Fitting an antibody to ribosomal protein L17

A lysine juts from a helix in the middle of this site, surrounded by heavy- and light-chain loops of the starting antibody. The target is 50S ribosomal protein L17 from an unclassified member of the Parcubacteria group, and the binder is an antibody Fv. All structures and binding outcomes here are computed, not measured.

Target: MRHRRAKFTLSRTPAERRALARKLGIALITHGKIATTPARAQFVRQFVEPLVTTAKANTLTSRRRLIAALGNRQAAALLLKRADAYRSRPGGYTRMTRLPTHRSGDHAPQVLIEFV

Starting Fv: VH: DVQLQESGPSLVKPSQTLSLTCSVTGDSVSSGLWSWIRKFPGNRLEYMGYVNSDGRAYYNPSLKSRISITRDTSKNQYYLDLNSVTTEDTATYYCANDFSEYWGQGTLVTVSA VL: DIVLTQSPATLSVTPGNSVSLSCRASQSVLDSLHWYQQKSHESPRLLIKFATQSYSGIPSRFSGSGSGTDFTLSINSVETEDFGMYFCQQFFTNTDTFGGGTKLEIK

Here is the predicted structure of the unmutated complex.
Amino acid sequence: MRHRRAKFTLSRTPAERRALARKLGIALITHGKIATTPARAQFVRQFVEPLVTTAKANTLTSRRRLIAALGNRQAAALLLKRADAYRSRPGGYTRMTRLPTHRSGDHAPQVLIEFV
Amino acid sequence: DVQLQESGPSLVKPSQTLSLTCSVTGDSVSSGLWSWIRKFPGNRLEYMGYVNSDGRAYYNPSLKSRISITRDTSKNQYYLDLNSVTTEDTATYYCANDFSEYWGQGTLVTVSA
Amino acid sequence: DIVLTQSPATLSVTPGNSVSLSCRASQSVLDSLHWYQQKSHESPRLLIKFATQSYSGIPSRFSGSGSGTDFTLSINSVETEDFGMYFCQQFFTNTDTFGGGTKLEIK
């Protein structure tokens, strides 16, 4: 079987990948939505969706795991409050919507990723 | 610079519904958490609840049979409805954002016959 | 419910002296605690985030310490503009709670 796809390696090193995941994840959690490239949107979704599941447990252990993963105490606290709204939802806490293709200066494709 | 402003009646009769509006500028009510907090005479603060960016709400269990928090993203406003009020609901009501970083100026609501 | 107990209820101080205000939680809230100042006829003003982080624009004479259950707000060299009410707030649970406040007044 083929190995997992390389499209989730947006940076070369594990430390660089972790920093990017934290940056995008914190932005998504803080603002509820972000506009970014399709690859980055998929990357941050893979990072954030398991954290929502962890947050739903709402224990001291889950809070510590969120703080460790995000490196940001305010973002962890925000995610814990948001996760209460998903208590009866088993998954799929985010959605991706394709934005209009034109953008001043670069025409790069853009995706909106947001909490449902 | 986020600004929040409460509006609504200053006097409500017992058994009626208290309805307040929070108008938000500098941020969108479609993002983050938007809460109501009240301060009773004697300086006791009570967290009433919040509405999430997706329109779902959380309510303090002490209030949950009487309270509703909703939002209107087109007006960038969110609302408090508190049913069946008594004189014990007399308080200054504040709207506030995520973890109470920004507060409105507060509005005193008196419940009196 | 997590009860926050603030002490003392009232603290009288001569301007220029330093003070410490206490907030104690009935169970651990980790660092999920904020400190506020509220003067008469004003809304609360955030001073300290997450027990120890000074909020933007807050004078350096304000500092926070502690974690878990015991928290302290310190004010070095109190100024006349500092008199008023001080509250702690926990947001460890979905239902936030507030301390009863400490009134800082001129001696």

Binder residues carry H: for the heavy chain or L: for the light, numbered sequentially along each chain and not by an antibody scheme. Target residues have no prefix, so the lysine is K81. Each round makes swaps in the template, the best design so far.

Round 1 pairs H:R56→K in CDR-H2 with L:Q53→K in CDR-L2. The arginine only grazes A85 and Y86, and the glutamine grazes R73. As a result of these swaps, predicted affinity falls sharply. No reliable pose emerges. A new positive charge near R73 may be unwelcome, but such faint contacts hardly explain so large a loss.

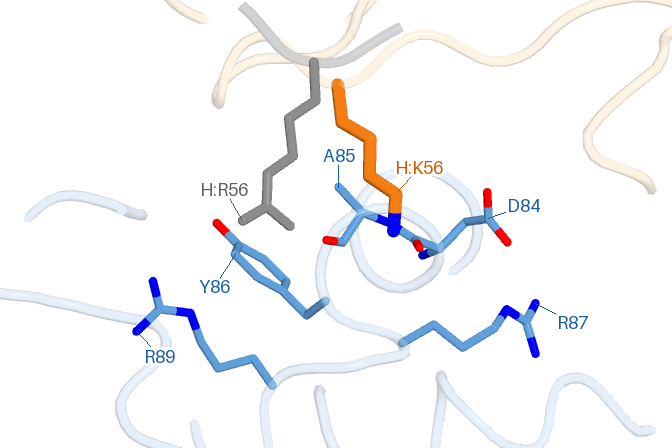
H:R56→K on the template's pose near A85, Y86 and R89, with the old side chain gray, the new one orange and target residues blue. Here and below, any dashes link polar atoms that lie close in one sampled model; some don't hold up in repeat predictions, and the text doesn't count them.

Round 2 tries H:Y50→E and L:T93→F. The CDR-H2 tyrosine lies against K81, while the CDR-L3 threonine brushes R63 and K81. The variant is predicted to be a far worse binder than the template. It cannot be placed with confidence. Glutamate looks like a natural partner for lysine, but it may be a poor substitute for a ring against the lysine's hydrocarbon stem. The phenylalanine could also be too bulky.

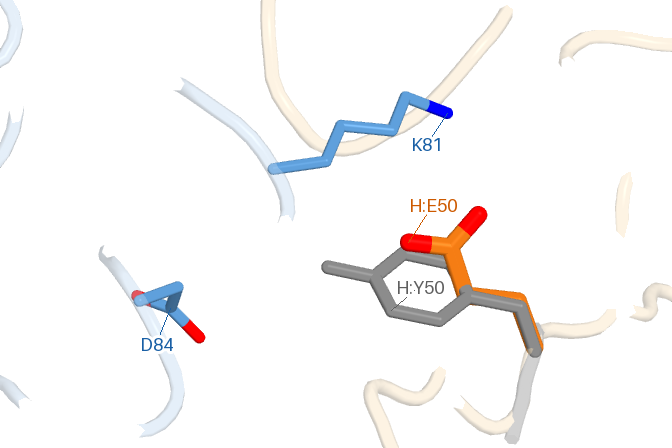
H:Y50→E on the template's pose, with K81 and D84.

Round 3 makes one swap, H:F99→L, in CDR-H3. The phenylalanine rests on Q74, A77, L78 and K81, along one face of the helix. The binder bearing leucine is predicted to stick far better, and it becomes the template. Leucine touches the same residues, so the gain probably lies in shape: a smaller, branched hydrophobe may settle between helical turns more easily than a flat ring.

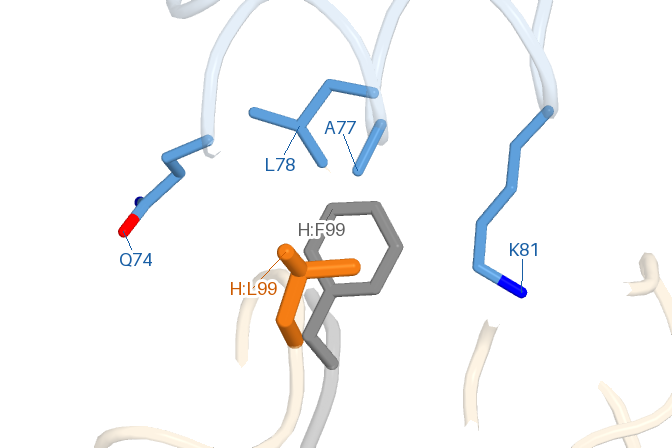
H:F99→L beside Q74, A77, L78 and K81.

Round 4 combines L:T93→S and L:N94→D in CDR-L3. The threonine is marginal to the interface, while the asparagine lies against K81 and D84, hydrogen-bonding to both. With these swaps, computed affinity drops steeply. There is no dependable pose to inspect. Aspartate would put a negative charge beside D84, a plausible cause, although the serine may contribute.

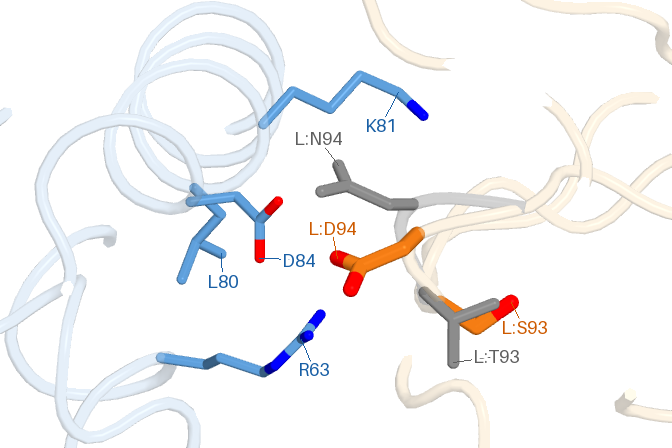
L:T93→S and L:N94→D on the template's pose, with R63, K81 and D84.

Round 5 tries L:N94→M, at that same contact with K81 and D84, together with L:D96→R. The CDR-L3 aspartate forms a salt bridge with K81. This variant is modelled as a much worse binder. Its position on the target is uncertain. Charge reversal is the natural suspect, since arginine would repel the lysine that aspartate attracts.

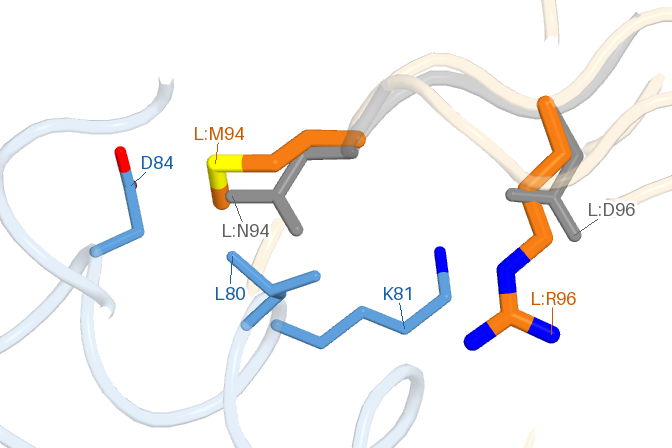
L:N94→M and L:D96→R on the template's pose, with L80, K81 and D84.

Round 6 brings L:F50→D and L:D96→W. The CDR-L2 phenylalanine covers R73 and Q74, and the aspartate is paired with K81. The binder bearing both is expected to stick far less well. No convincing complex forms in the model. Losing either the aromatic surface or the salt bridge could be responsible, as could crowding by tryptophan.

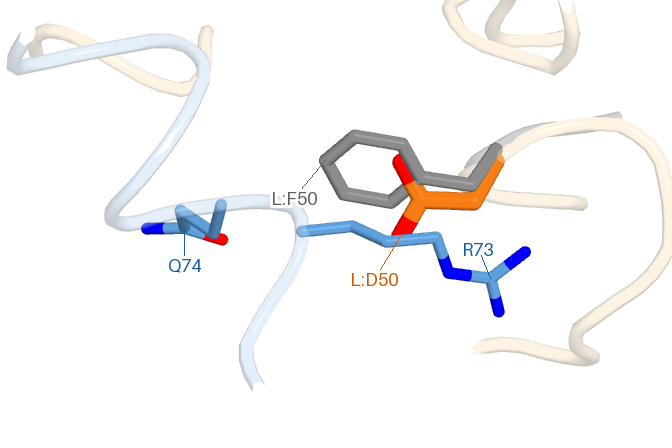
L:F50→D on the template's pose, with R73 and Q74.

Round 7 changes CDR-H2 with H:N52→L and H:D54→S. Both old residues engage R82, the asparagine by a hydrogen bond and the aspartate by a salt bridge. As a result, predicted affinity increases, and both swaps enter the template. Leucine now lies against R82, serine skims F115 and V116, and H:R56 settles onto A85, Y86 and V116, though L:N94 loses its packing against K81. Exposed polar pairs compete with water, so trading them for closer packing may pay here. Neither swap can be credited alone.

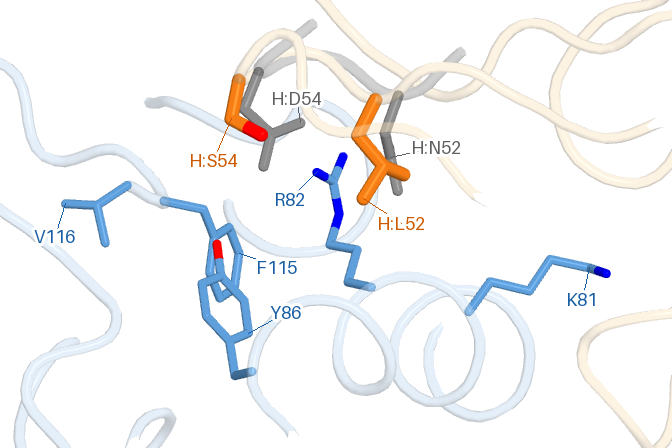
H:N52→L and H:D54→S, with R82, Y86, F115 and V116.

Round 8 tests H:L52→P, where leucine touches R82, and L:F50→I, where the ring covers R73 and Q74. The variant is predicted to be a worse binder than the template. Proline makes no lasting contact, and H:R56 leaves Y86 and V116. Isoleucine turns up against N58, T59 and L60, which suggests that the whole Fv has shifted.

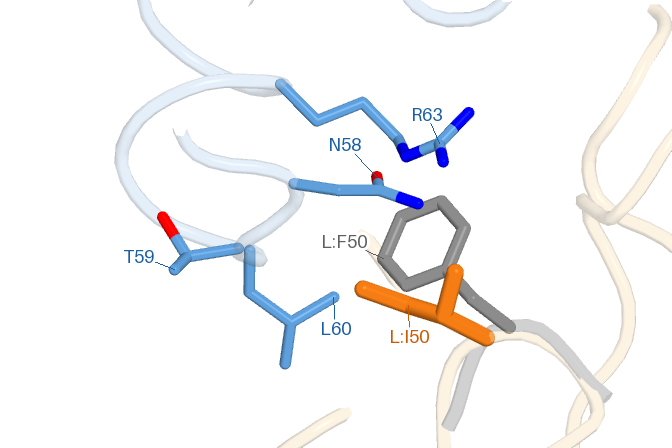
L:F50→I near N58, T59 and L60, with the old binder laid onto the new pose.

Round 9 pairs H:L52→F, again at R82, with H:R56→G. The arginine lies across A85, Y86 and V116 and hydrogen-bonds to the V116 backbone, despite the like charge of nearby R89. This binder is predicted to stick much more weakly. Phenylalanine reaches K81 and R82, but glycine holds nothing steadily, and H:S53 loses its hydrogen bond to R82. The missing arginine contacts probably matter, and the ring may also displace the loop.

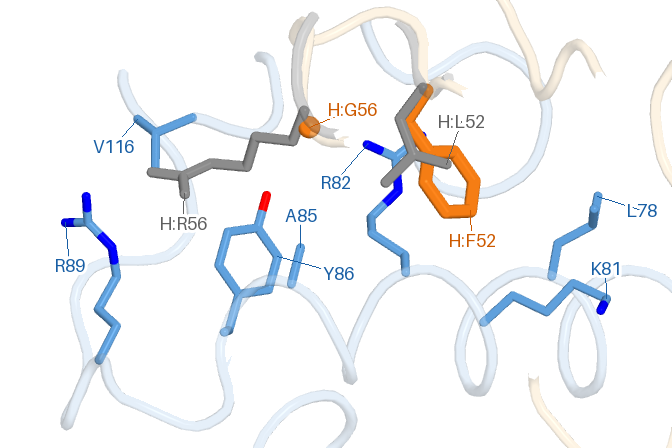
H:L52→F and H:R56→G, with K81, R82, A85, Y86 and V116.

Round 10 makes H:L52→Y and H:Y58→F in CDR-H2, replacing side chains that rest on R82 and D84 respectively. Modelled affinity decreases greatly. The new tyrosine packs against R82 and bonds to its backbone, but the phenylalanine scarcely reaches D84, and H:R56 lifts off A85 and Y86. Both variants with a ring at H:52 fare badly, hinting at limited room, though each carries a second swap.

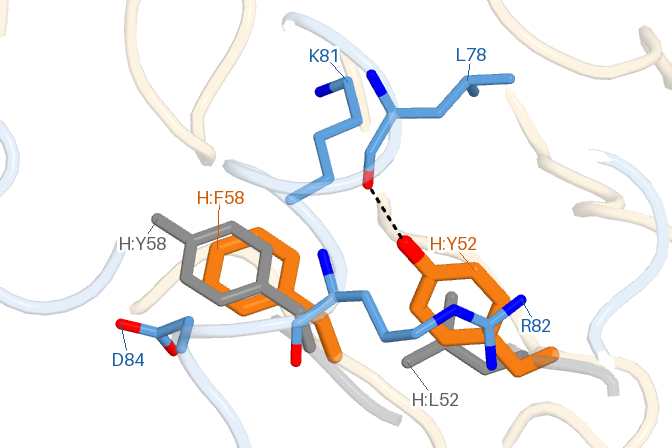
H:L52→Y and H:Y58→F, with K81, R82 and D84.

Round 11 tries H:G32→A in CDR-H1 and H:S53→N in CDR-H2. The glycine shares a backbone hydrogen bond with the target's H31, and the serine bonds to R82. The variant is predicted to be about as good a binder as the template, which stays. Alanine bonds to the T30 backbone and touches L78, while asparagine keeps R82 and adds the H31 backbone. However, H:S31 lets go of H31 and H:S30 of K33, so gains and losses seem to cancel.

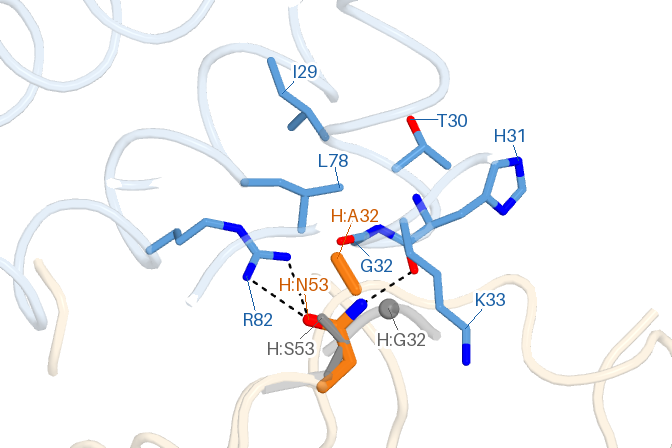
H:G32→A and H:S53→N, with T30, H31, L78 and R82.

Round 12 combines H:S30→R with H:S54→G. The first serine, in CDR-H1, hydrogen-bonds to K33, and the second skims F115 and V116. The binder bearing them is expected to stick less well. Arginine lies against K33, like charge beside like, glycine only brushes F115, and H:S31 loses a hydrogen bond to H31. Repulsion is a likely cause, perhaps compounded by a looser CDR-H2.

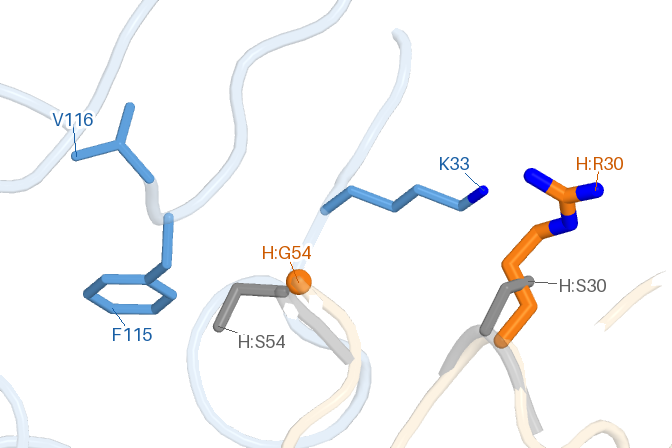
H:S30→R and H:S54→G, with K33, F115 and V116.

Round 13 restores the original ring with H:L99→F, where leucine sits on Q74, A77, L78 and K81. As a result, predicted affinity falls a long way. The ring has the same neighbors, yet H:S30, H:G32 and H:R56 lose contacts with K33, H31 and V116. Extra bulk at the center may unseat the edges.

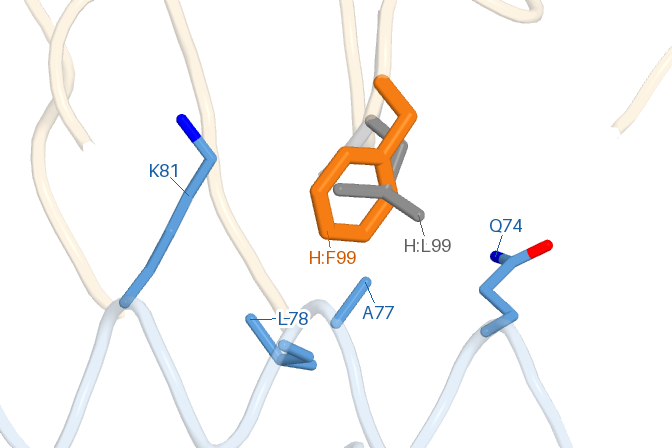
H:L99→F against Q74, A77, L78 and K81.

Round 14 puts a small polar residue on the same helical patch with H:L99→S. The variant is computed to be a far worse binder. No trustworthy pose is found. Serine presumably leaves the nonpolar surface around A77 and L78 uncovered, so smaller is not enough.

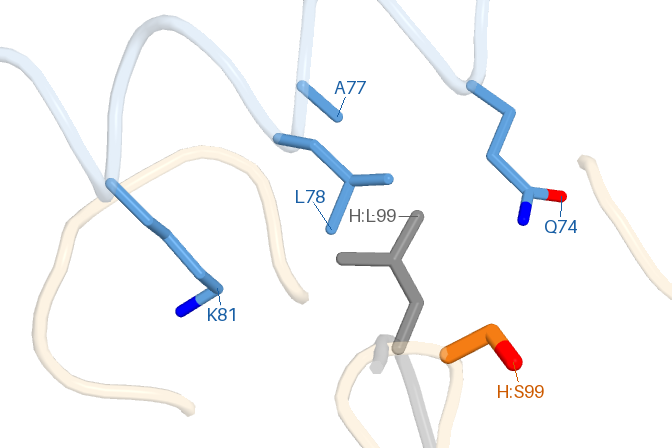
H:L99→S on the template's pose, with Q74, A77, L78 and K81.

Round 15 replaces that helix-bound leucine by H:L99→P. The binder bearing proline is predicted to stick far worse than the template. Proline reaches only L78, and despite some new contacts elsewhere, H:S53 parts from R82 and H:R56 from V116. Although nonpolar, proline is probably too short, and it may bend the loop.

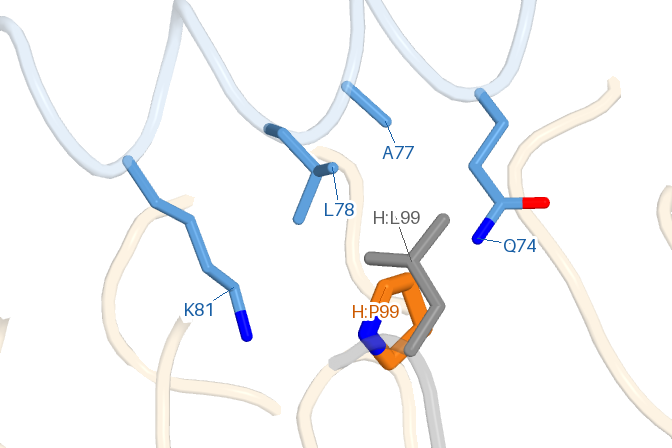
H:L99→P beside Q74, A77, L78 and K81.

Round 16 pairs H:L52→T with L:N94→M. The leucine rests on R82, while the asparagine touches D84 and bonds to the K81 backbone. Predicted affinity roughly holds, and the template is unchanged. Threonine hardly meets R82, but methionine keeps the backbone bond and spreads over L80, K81 and D84, possibly compensating. Its acceptance here points toward L:D96→R as the main problem in round 5.

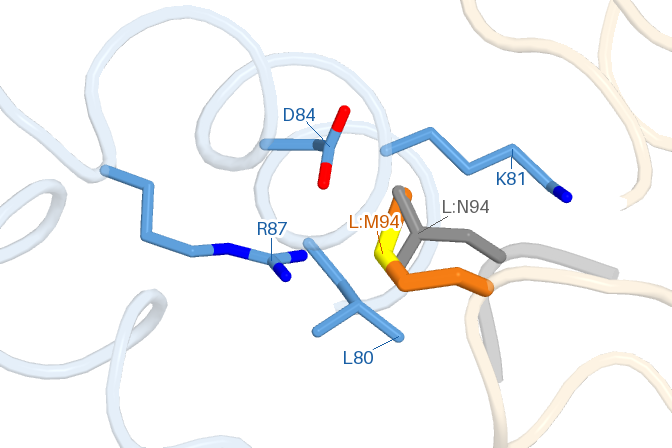
L:N94→M with L80, K81 and D84.

Round 17 makes H:L33→I in CDR-H1, where leucine leans on K81. The variant is modelled as roughly the template's equal and is not carried forward. Isoleucine touches L78 and R82 as well as K81, a reminder that a wider footprint need not mean a better fit.

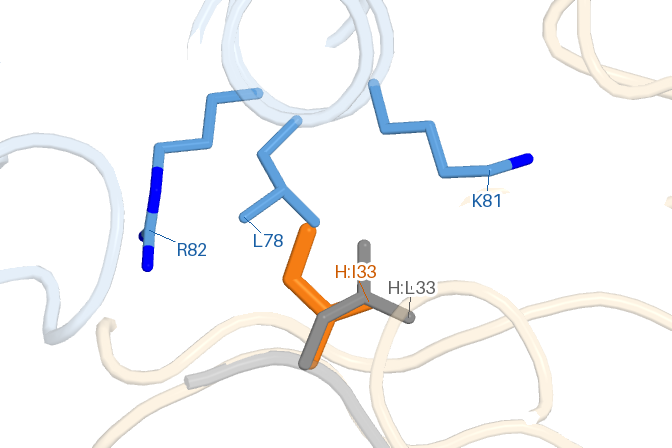
H:L33→I with L78, K81 and R82.

The best design is the one from round 7, carrying H:F99→L, H:N52→L and H:D54→S. It has a confidently modelled interface and is predicted to bind far better than the starting Fv.

Final Fv: VH: DVQLQESGPSLVKPSQTLSLTCSVTGDSVSSGLWSWIRKFPGNRLEYMGYVLSSGRAYYNPSLKSRISITRDTSKNQYYLDLNSVTTEDTATYYCANDLSEYWGQGTLVTVSA VL: DIVLTQSPATLSVTPGNSVSLSCRASQSVLDSLHWYQQKSHESPRLLIKFATQSYSGIPSRFSGSGSGTDFTLSINSVETEDFGMYFCQQFFTNTDTFGGGTKLEIK

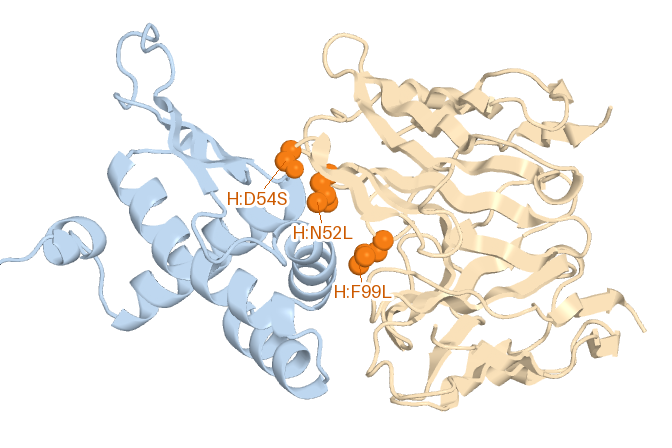
The whole final complex, with the target pale blue, the binder pale orange and side chains that differ from the start as orange spheres.

The predictions favor a binder built around the helix bearing K81. The clearest preference is leucine at H:99, filling the patch formed by Q74, A77, L78 and K81, where phenylalanine, serine and proline all do much worse. Around K81 itself, they favor keeping aspartate at L:96 for the charge, tyrosine at H:50 and a branched hydrophobe at H:33 for packing, and a neutral residue at L:94, next to D84.

At the edges, where the evidence comes from paired swaps, they favor leucine at H:52 together with serine at H:54, arginine at H:56 lying over A85, Y86 and V116, tyrosine at H:58 against D84, and phenylalanine at L:50 over R73 and Q74. The swaps to avoid are those that put positive charge facing K81 or K33, negative charge facing D84, or an aromatic ring or proline at H:52. Although the site is rich in basic residues, the predictions give no support to replacing its aromatic partners with acids.